Our target is the RNA polymerase sigma factor FliA from Morganella morganii.

Target sequence: MTEEHQQENPLQQLLEGNLRQRVMDAIEALPEREKLVLTLYYQEELNLKEIGAVLEVGESRVSQLHSQAIKRLRTKLGKL

Starting antibody Fv, with VH and VL each numbered sequentially: VH: QVQLQQPGAELVKPGASVKLSCKASGYDVKESSIHWVKQRPGRGLEWIGRIIFTPDVVAYNEKFKSKATLTVDKPSSTAYMALSSLTSADSAVYYCARGILPLRGRIDYWGQGTTLTVSS VL: QAVVTQESALTTSPGETVTLTCRSSTGAVTGIYSVNWVQEKPDHLFTGLIGGTNNRVPGVPARFSGSLIGDKAALTITGGQTEDEAIYFCALHRRPTWVFGGGTKLTVL

Backbone model:
């Protein structure tokens, strides 16, 4: 079990709020790799190694893509 | 055009095993999944599991973990479901269906189903 | 263990709007749920209609729309047609697994 699975789940918190549809629309607008990382991590419950295998990149790159995706979501949703 | 090809029927004896196939064509199977669904008359649809082609990661309905094994053959774009220790309760139509992995978990194209008959 | 409940049967007429619902025994259909709607026509012909709660599958007529209404998921057919007579299943994504509802038989008279 990794620290990322035990830590704060910011996407899960957003999806459980009253803004779920707006969050889903914002995720759809993400760059394809970031959108895929979020989908695999939160919807399909893949770990970072498995996501890396899908994207053909290392775990550190997956972690960067995840962080970039969350940052974009917070910026887009915070401006609403 | 997206197609999922399944054999129409399989006839097997109780206690045997069977391996059902689902050949995907008309799209790139990378970053996609195949879902398996059981339909018996009057019992609706039961989700068995799904397998992601790359990597071949599986999620199972707990009810089916000891009954079904999902695999893929990536070069042939074919998914398989092996069913073990067959009984009459396993007689059903079994569908494969494509899952689109990005966002929202869409299950869009379905095979025509394989009718499995388990009979003495 | 989640049970997904749908109306067993509904009747509508051509040109009318009908709404089918999908409810989970474990609570409101909100948050992490991804709702799919699938149509079954005679002789085991299954077609995906809606994924991600409100995204139509390409090629599905615009009269089909998905939404959340209160604590349920909904499929609305606006201006229903006779060919819409079918069984409609919802499927709820309970990551990483899925649960199907019992299906709604829609009759168009």
């Amino acid at each position: 079990m990794t620290e990322e699975h035990q830590q704060e789940n910011p996407l899960q918190q957003l999806l459980e709020g009253n803004l779920r549809q707006r969050v889903m629309d914002a995720i759809e607008a993400l760059p394809e790799r970031e959108k895929l990382v979020l989908t695999l991590y939160y919807q399909e419950e893949l770990n970072l190694k498995e996501i890396g295998a899908v994207l053909e990149v290392g775990e550190s790159r997956v972690s960067q893509l995840h962080s970039q995706a969350i940052k974009r979501l917070r910026t887009k949703l915070g401006k609403l | 055009q997206v197609q999922l090809q399944q054999p129409g029927a399989e006839l097997v004896k109780p206690g045997a095993s069977v391996k059902l196939s689902c050949k995907a064509s008309g799209y790139d199977v990378k970053e996609s999944s195949i879902h398996w669904v059981k339909q018996r008359p009057g019992r609706g649809l039961e989700w068995i599991g799904r397998i992601i082609f790359t990597p071949d990661v599986v999620a199972y309905n707990e009810k089916f973990k000891s009954k079904a094994t999902l695999t893929v053959d990536k070069p042939s774009s074919t998914a398989y479901m092996a069913l073990s220790s067959l009984t009459s309760a396993d007689s059903a139509v079994y569908y494969c269906a494509r899952g689109i992995l990005p966002l929202r978990g869409r299950i869009d194209y379905w095979g025509q189903g394989t009718t499995l008959t388990v009979s003495s | 263990q989640a049970v997904v409940t749908q109306e067993s049967a509904l009747t509508t007429s051509p040109g009318e709007t009908v709404t089918l619902t999908c409810r989970s025994s474990t609570g409101a259909v909100t948050g992490i749920y991804s709702v799919n709607w699938v149509q079954e026509k005679p002789d085991h012909l299954f077609t995906g209609l809606i994924g991600g709660t409100n995204n139509r599958v390409p090629g599905v007529p615009a009269r089909f729309s998905g939404s959340l209404i209160g604590d349920k998921a909904a499929l609305t057919i606006t201006g229903g047609q006779t060919e819409d007579e079918a069984i409609y299943f919802c499927a709820l994504h309970r990551r990483p697994t899925w649960v199907f509802g019992g299906g709604t038989k829609l009759t168009v008279l």

Every structure and binding outcome here comes from computational prediction, and none has been measured.

We begin with VH P55->D/VL R95->V, which is predicted to be deleterious. In the starting design, our first reference, VH P55 in CDR-H2 rests against target A53 and V54. VL R95 in CDR-L3 hydrogen-bonds to target Q12 and the Y42 backbone and forms a salt bridge with E45. Valine's side chain cannot make those bonds, and aspartate brings charge to a nonpolar patch. The variant has no reliable pose, so either could be responsible.

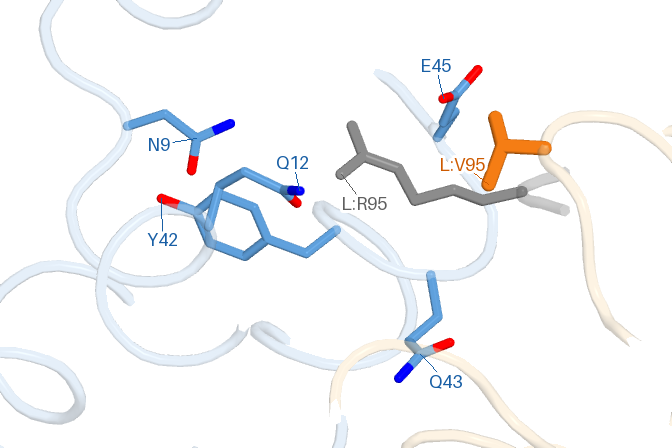
VL R95->V laid onto the earlier pose near target Q12, Y42, Q43 and E45, with the old side chain gray, the new one orange and target residues blue. Dashes in these pictures mark polar contacts in a single prediction; the description keeps to bonds found in a majority of the models.

Next comes VL H93->S/R95->A, also predicted to be deleterious. VL H93 hydrogen-bonds to both the side chain and backbone of target Q43. Shortening it together with VL R95 probably strips CDR-L3 of its polar grip, and the model cannot place the antibody with confidence.

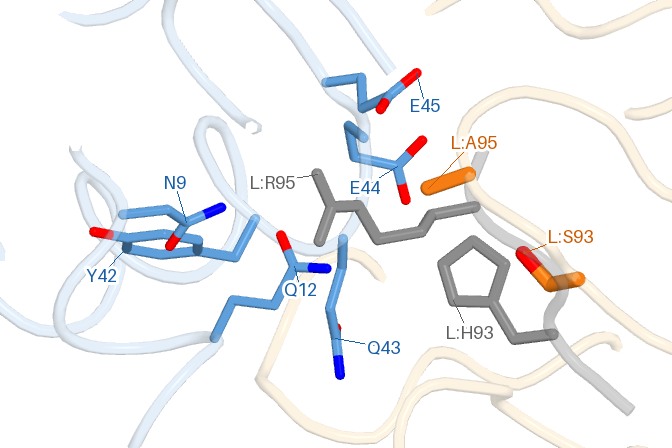
VL H93->S/R95->A with target Q12, Y42, Q43, E44 and E45.

For VL Y33->D/R95->Y, the prediction is again deleterious. VL Y33 in CDR-L1 has a backbone hydrogen bond to target R20. Aspartate might seem a natural partner for that arginine, but no dependable pose emerges to show it, and tyrosine at VL 95 lacks the charge that pairs with target E45.

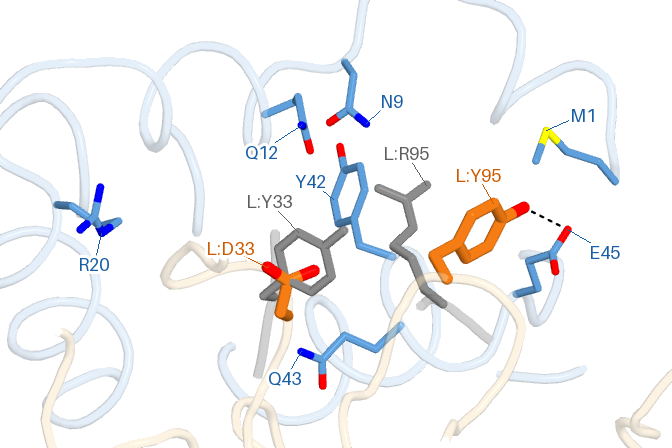
VL Y33->D/R95->Y with target Q12, R20, Y42, Q43 and E45.

VH V57->F/VL Y33->S is predicted to be neutral. In CDR-H2, phenylalanine keeps valine's contacts with target L46 and E50 and reaches A53 and V54. However, VH I52 leaves target L46, and VL S33 and G31 lack the earlier bonds to target R20, which VL T30 now touches. Gains and losses may cancel, and we keep the reference.

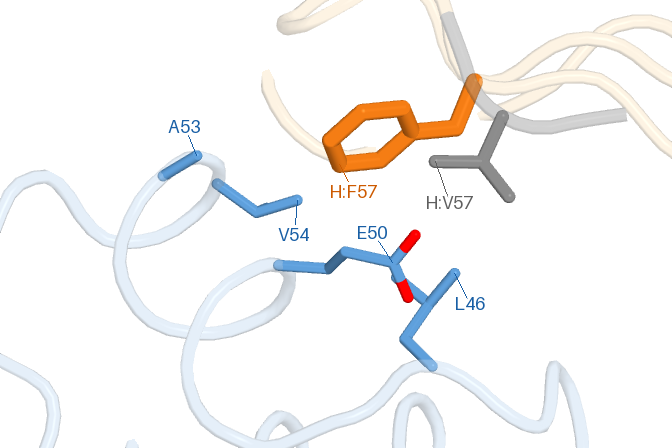
VH V57->F with target L46, E50, A53 and V54.

With VH L101->D/VL I32->Y/S34->N, we get a step predicted to be deleterious. VH L101 in CDR-H3 lies against target E44, so aspartate could set acid against acid. The CDR-L1 replacements enlarge residues that only graze the target near R20. Without a trustworthy pose, repulsion and crowding remain guesses.

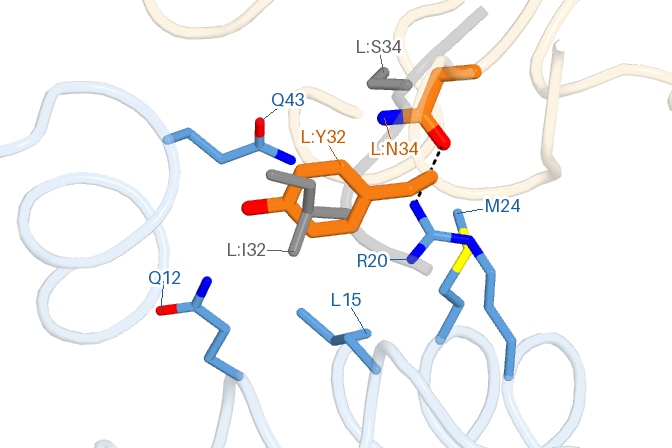
VL I32->Y/S34->N with target Q12, L15, R20, M24 and Q43.

The pair VH R50->Y/VL I32->T is predicted to be deleterious. VH R50 in CDR-H2 forms a salt bridge with target E44, which tyrosine cannot reproduce, while VL I32 merely brushes target L15 and R20. The pose becomes uncertain, and the missing charge is the likelier suspect.

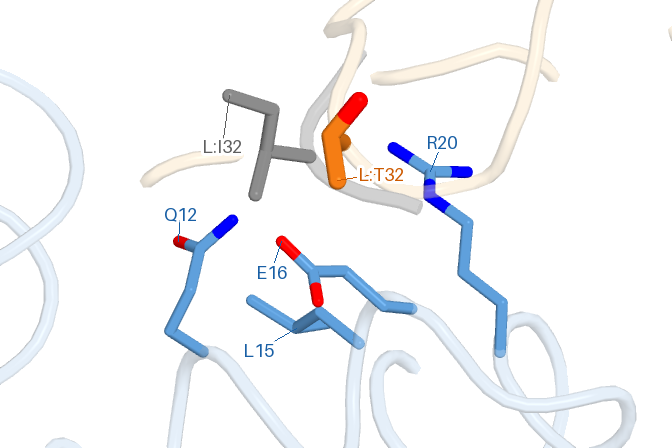
VL I32->T laid onto the earlier pose near target Q12, L15, E16 and R20.

Now take VH I52->L/VL I32->S, where the prediction is neutral. Leucine preserves the CDR-H2 contact with target L46. Serine makes no lasting contact, and VL G31 loses its bond to target R20. This supports our suspicion about VH R50, since a small polar residue at VL 32 is tolerated here. The reference stays.

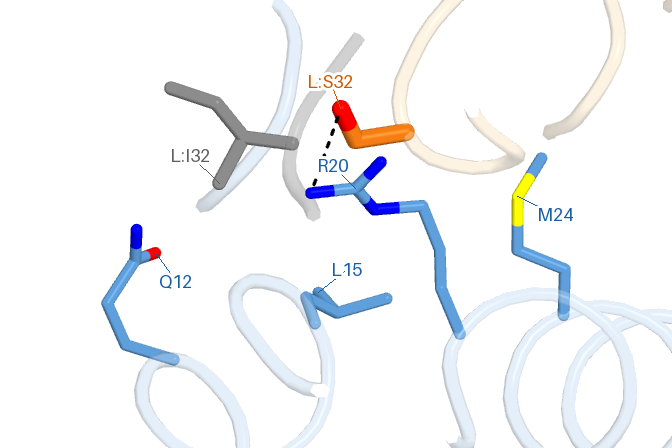
VL I32->S with target Q12, L15, R20 and M24.

VH K30->H/VL N54->H is likewise predicted to be neutral. In CDR-H1, histidine trades lysine's salt bridge with target E56 for a simple contact there and a hydrogen bond to the target V54 backbone. In CDR-L2, the hydrogen bond to target Q21 disappears. Neither original bond seems essential, but we adopt neither replacement.

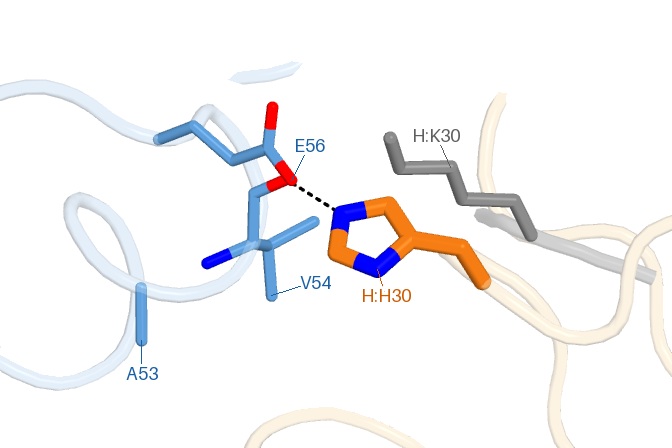
VH K30->H with target A53, V54 and E56.

We turn to VH V57->G/VL R95->Q, which is predicted to be deleterious. Glycine removes the side chain that meets target L46 and E50. Glutamine can still donate hydrogen bonds, but it is shorter than arginine and has no charge for target E45. No convincing pose remains to separate these effects.

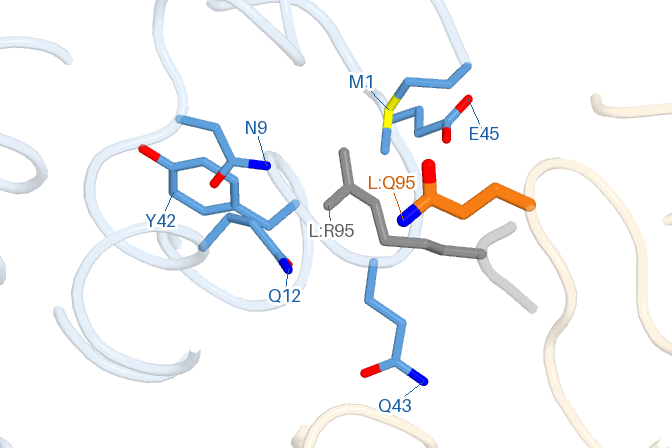
VL R95->Q with target Q12, Y42, Q43 and E45.

VH P102->D/VL I32->V is predicted to be strongly beneficial, and it becomes the reference. The local contacts do little to explain why. VH D102 in CDR-H3 skims target T39, as proline did, and also Q43, while VL V32 just grazes target R20. Elsewhere, salt bridges appear from VH R104 to target E28 and from VL R95 to target E16. The loops may settle differently, but we cannot credit either replacement alone.

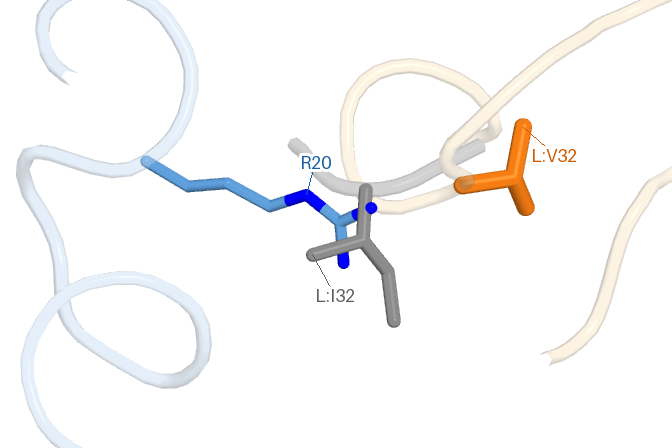
VL I32->V beside target R20, with the old binder laid onto the new pose.

Against this new reference, VL Y33->N/R95->D is predicted to be deleterious. VL R95 has been touching target Q12 and Q43, bonding to the Y42 backbone and pairing with E16. Aspartate gives all that up and sits close to target E45, where repulsion is likely. At VL 33, asparagine loses only a faint contact with target R20.

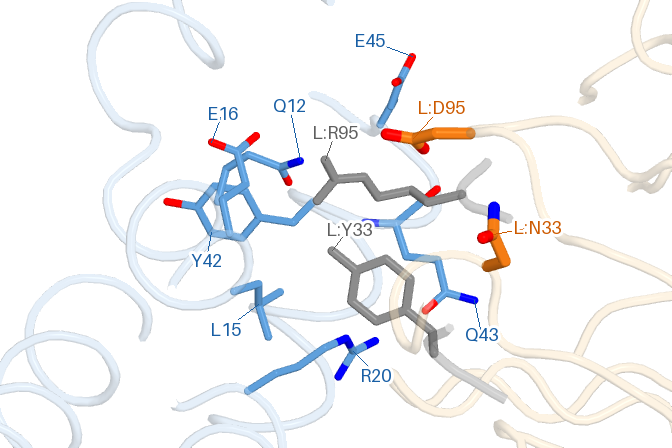
VL Y33->N/R95->D with target Q12, E16, R20, Y42, Q43 and E45.

For VH R50->L/I52->Q, the predicted effect is strongly deleterious. Leucine cannot form the salt bridge to target E44, and glutamine puts a polar group where isoleucine meets target L46. CDR-H2 plausibly loses charge pairing and hydrophobic contact together, and the model finds no pose it can trust.

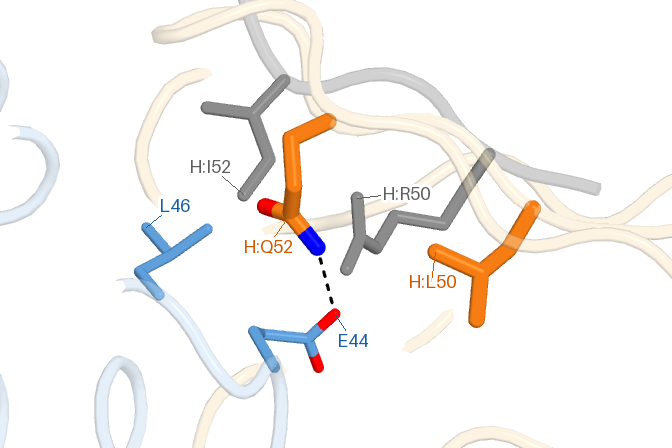
VH R50->L/I52->Q with target E44 and L46.

The combination VH P55->V/VL Y33->I/P96->S is predicted to be deleterious. In CDR-L3, serine turns proline's contact with target E45 into hydrogen bonds and adds a backbone bond to target Q43. VH V55 shifts from target E50 toward V54, and VL I33 has no consistent partner. Meanwhile, VL R95 loses target E16 and Q43, which may outweigh the new bonds.

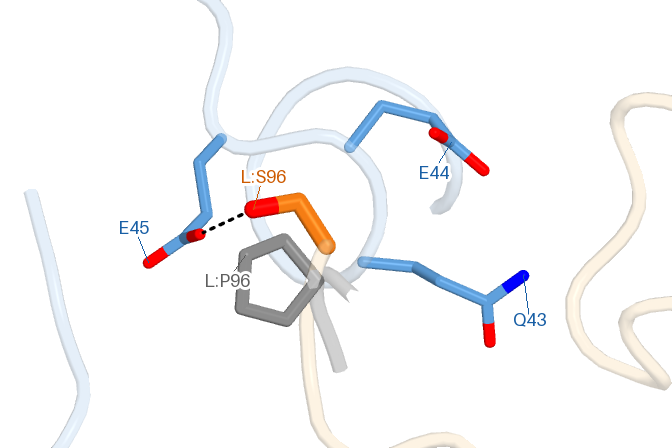
VL P96->S with target Q43, E44 and E45.

Consider VH T54->I/VL R95->F, predicted to be deleterious as well. Phenylalanine still leans on target Q43 but loses the E16 salt bridge and the Y42 backbone bond, so bulk seems a poor substitute for arginine's charge and donors. VH I54 in CDR-H2 hardly reaches target V54, and VH K30 loses its salt bridge to target E56.

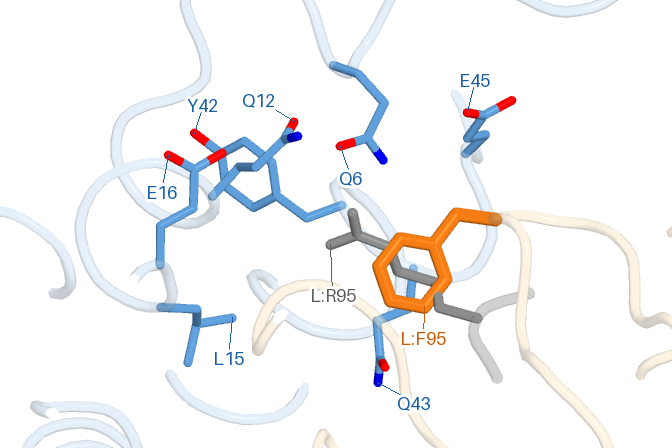
VL R95->F with target Q12, E16, Y42, Q43 and E45.

VH L103->F/VL V32->P is predicted to be beneficial. At CDR-H3, leucine already sits among target M24, I27, T39 and Q43. Phenylalanine extends to target L15, L38 and Y42, with backbone hydrogen bonds to T39 and Q43. VL P32 makes only glancing contacts, and VL R95 loses target E16. Better filling of this largely hydrophobic pocket is the likely explanation, and both replacements enter the reference.

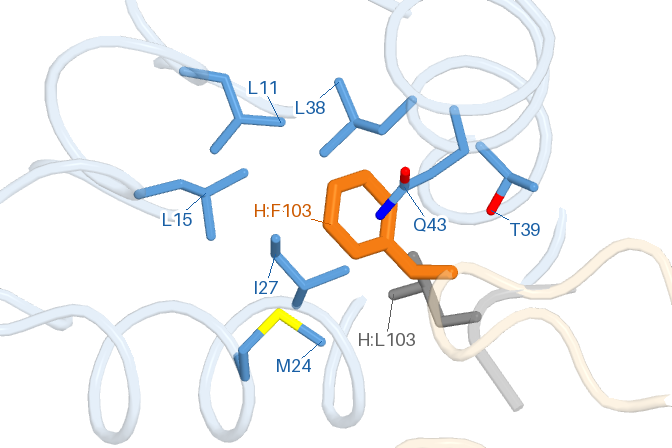
VH L103->F with target L15, M24, I27, L38, T39 and Q43.

For VH T54->A/VL P32->V/H93->R, the prediction is beneficial, and we carry all three forward. VL R93 still hydrogen-bonds to target Q43, now through that residue's side chain, and adds a salt bridge with E44. The restored VL V32 nestles against target L15. VH A54 and I52 close in on target V54 as VH P55 withdraws, and framework residue VH K74 pairs with target E56. Charge pairing and closer packing may both contribute.

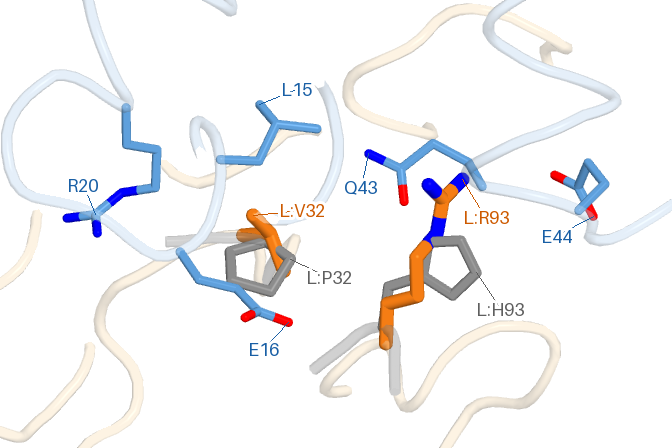
VL P32->V/H93->R with target L15, E16, R20, Q43 and E44.

That gives us the best design overall, carrying VH T54->A/P102->D/L103->F and VL I32->V/H93->R. It is predicted to bind far better than the start, with moderate confidence in the modelled interface.

Final sequence: VH: QVQLQQPGAELVKPGASVKLSCKASGYDVKESSIHWVKQRPGRGLEWIGRIIFAPDVVAYNEKFKSKATLTVDKPSSTAYMALSSLTSADSAVYYCARGILDFRGRIDYWGQGTTLTVSS VL: QAVVTQESALTTSPGETVTLTCRSSTGAVTGVYSVNWVQEKPDHLFTGLIGGTNNRVPGVPARFSGSLIGDKAALTITGGQTEDEAIYFCALRRRPTWVFGGGTKLTVL

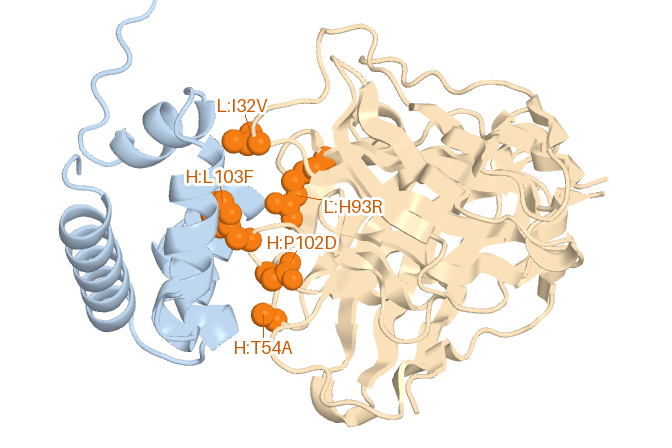
The whole final complex, with the target pale blue, the binder pale orange and side chains that differ from the start as orange spheres.

So what does this target want? The predictions favor a large hydrophobic side chain, phenylalanine at VH 103, in the helical pocket formed by target L15, M24, I27, L38 and T39. Around it they favor arginines facing acids: VH R50 and VL R93 at target E44, VL R95 at target E45 and the Y42 backbone, and VH R104 at target D25. They also favor nonpolar residues at VH 52, 54 and 57 against target L46 and V54. VH D102 and VL V32 are worth keeping together, although their contacts leave the predicted gain largely unexplained.

Above all, the predictions argue against replacing VH R50 or VL R95. Every such variant fares worse, though each also carries another replacement. They also caution against placing acids beside target E44 or E45, and against adding peripheral contacts at the expense of these arginine anchors.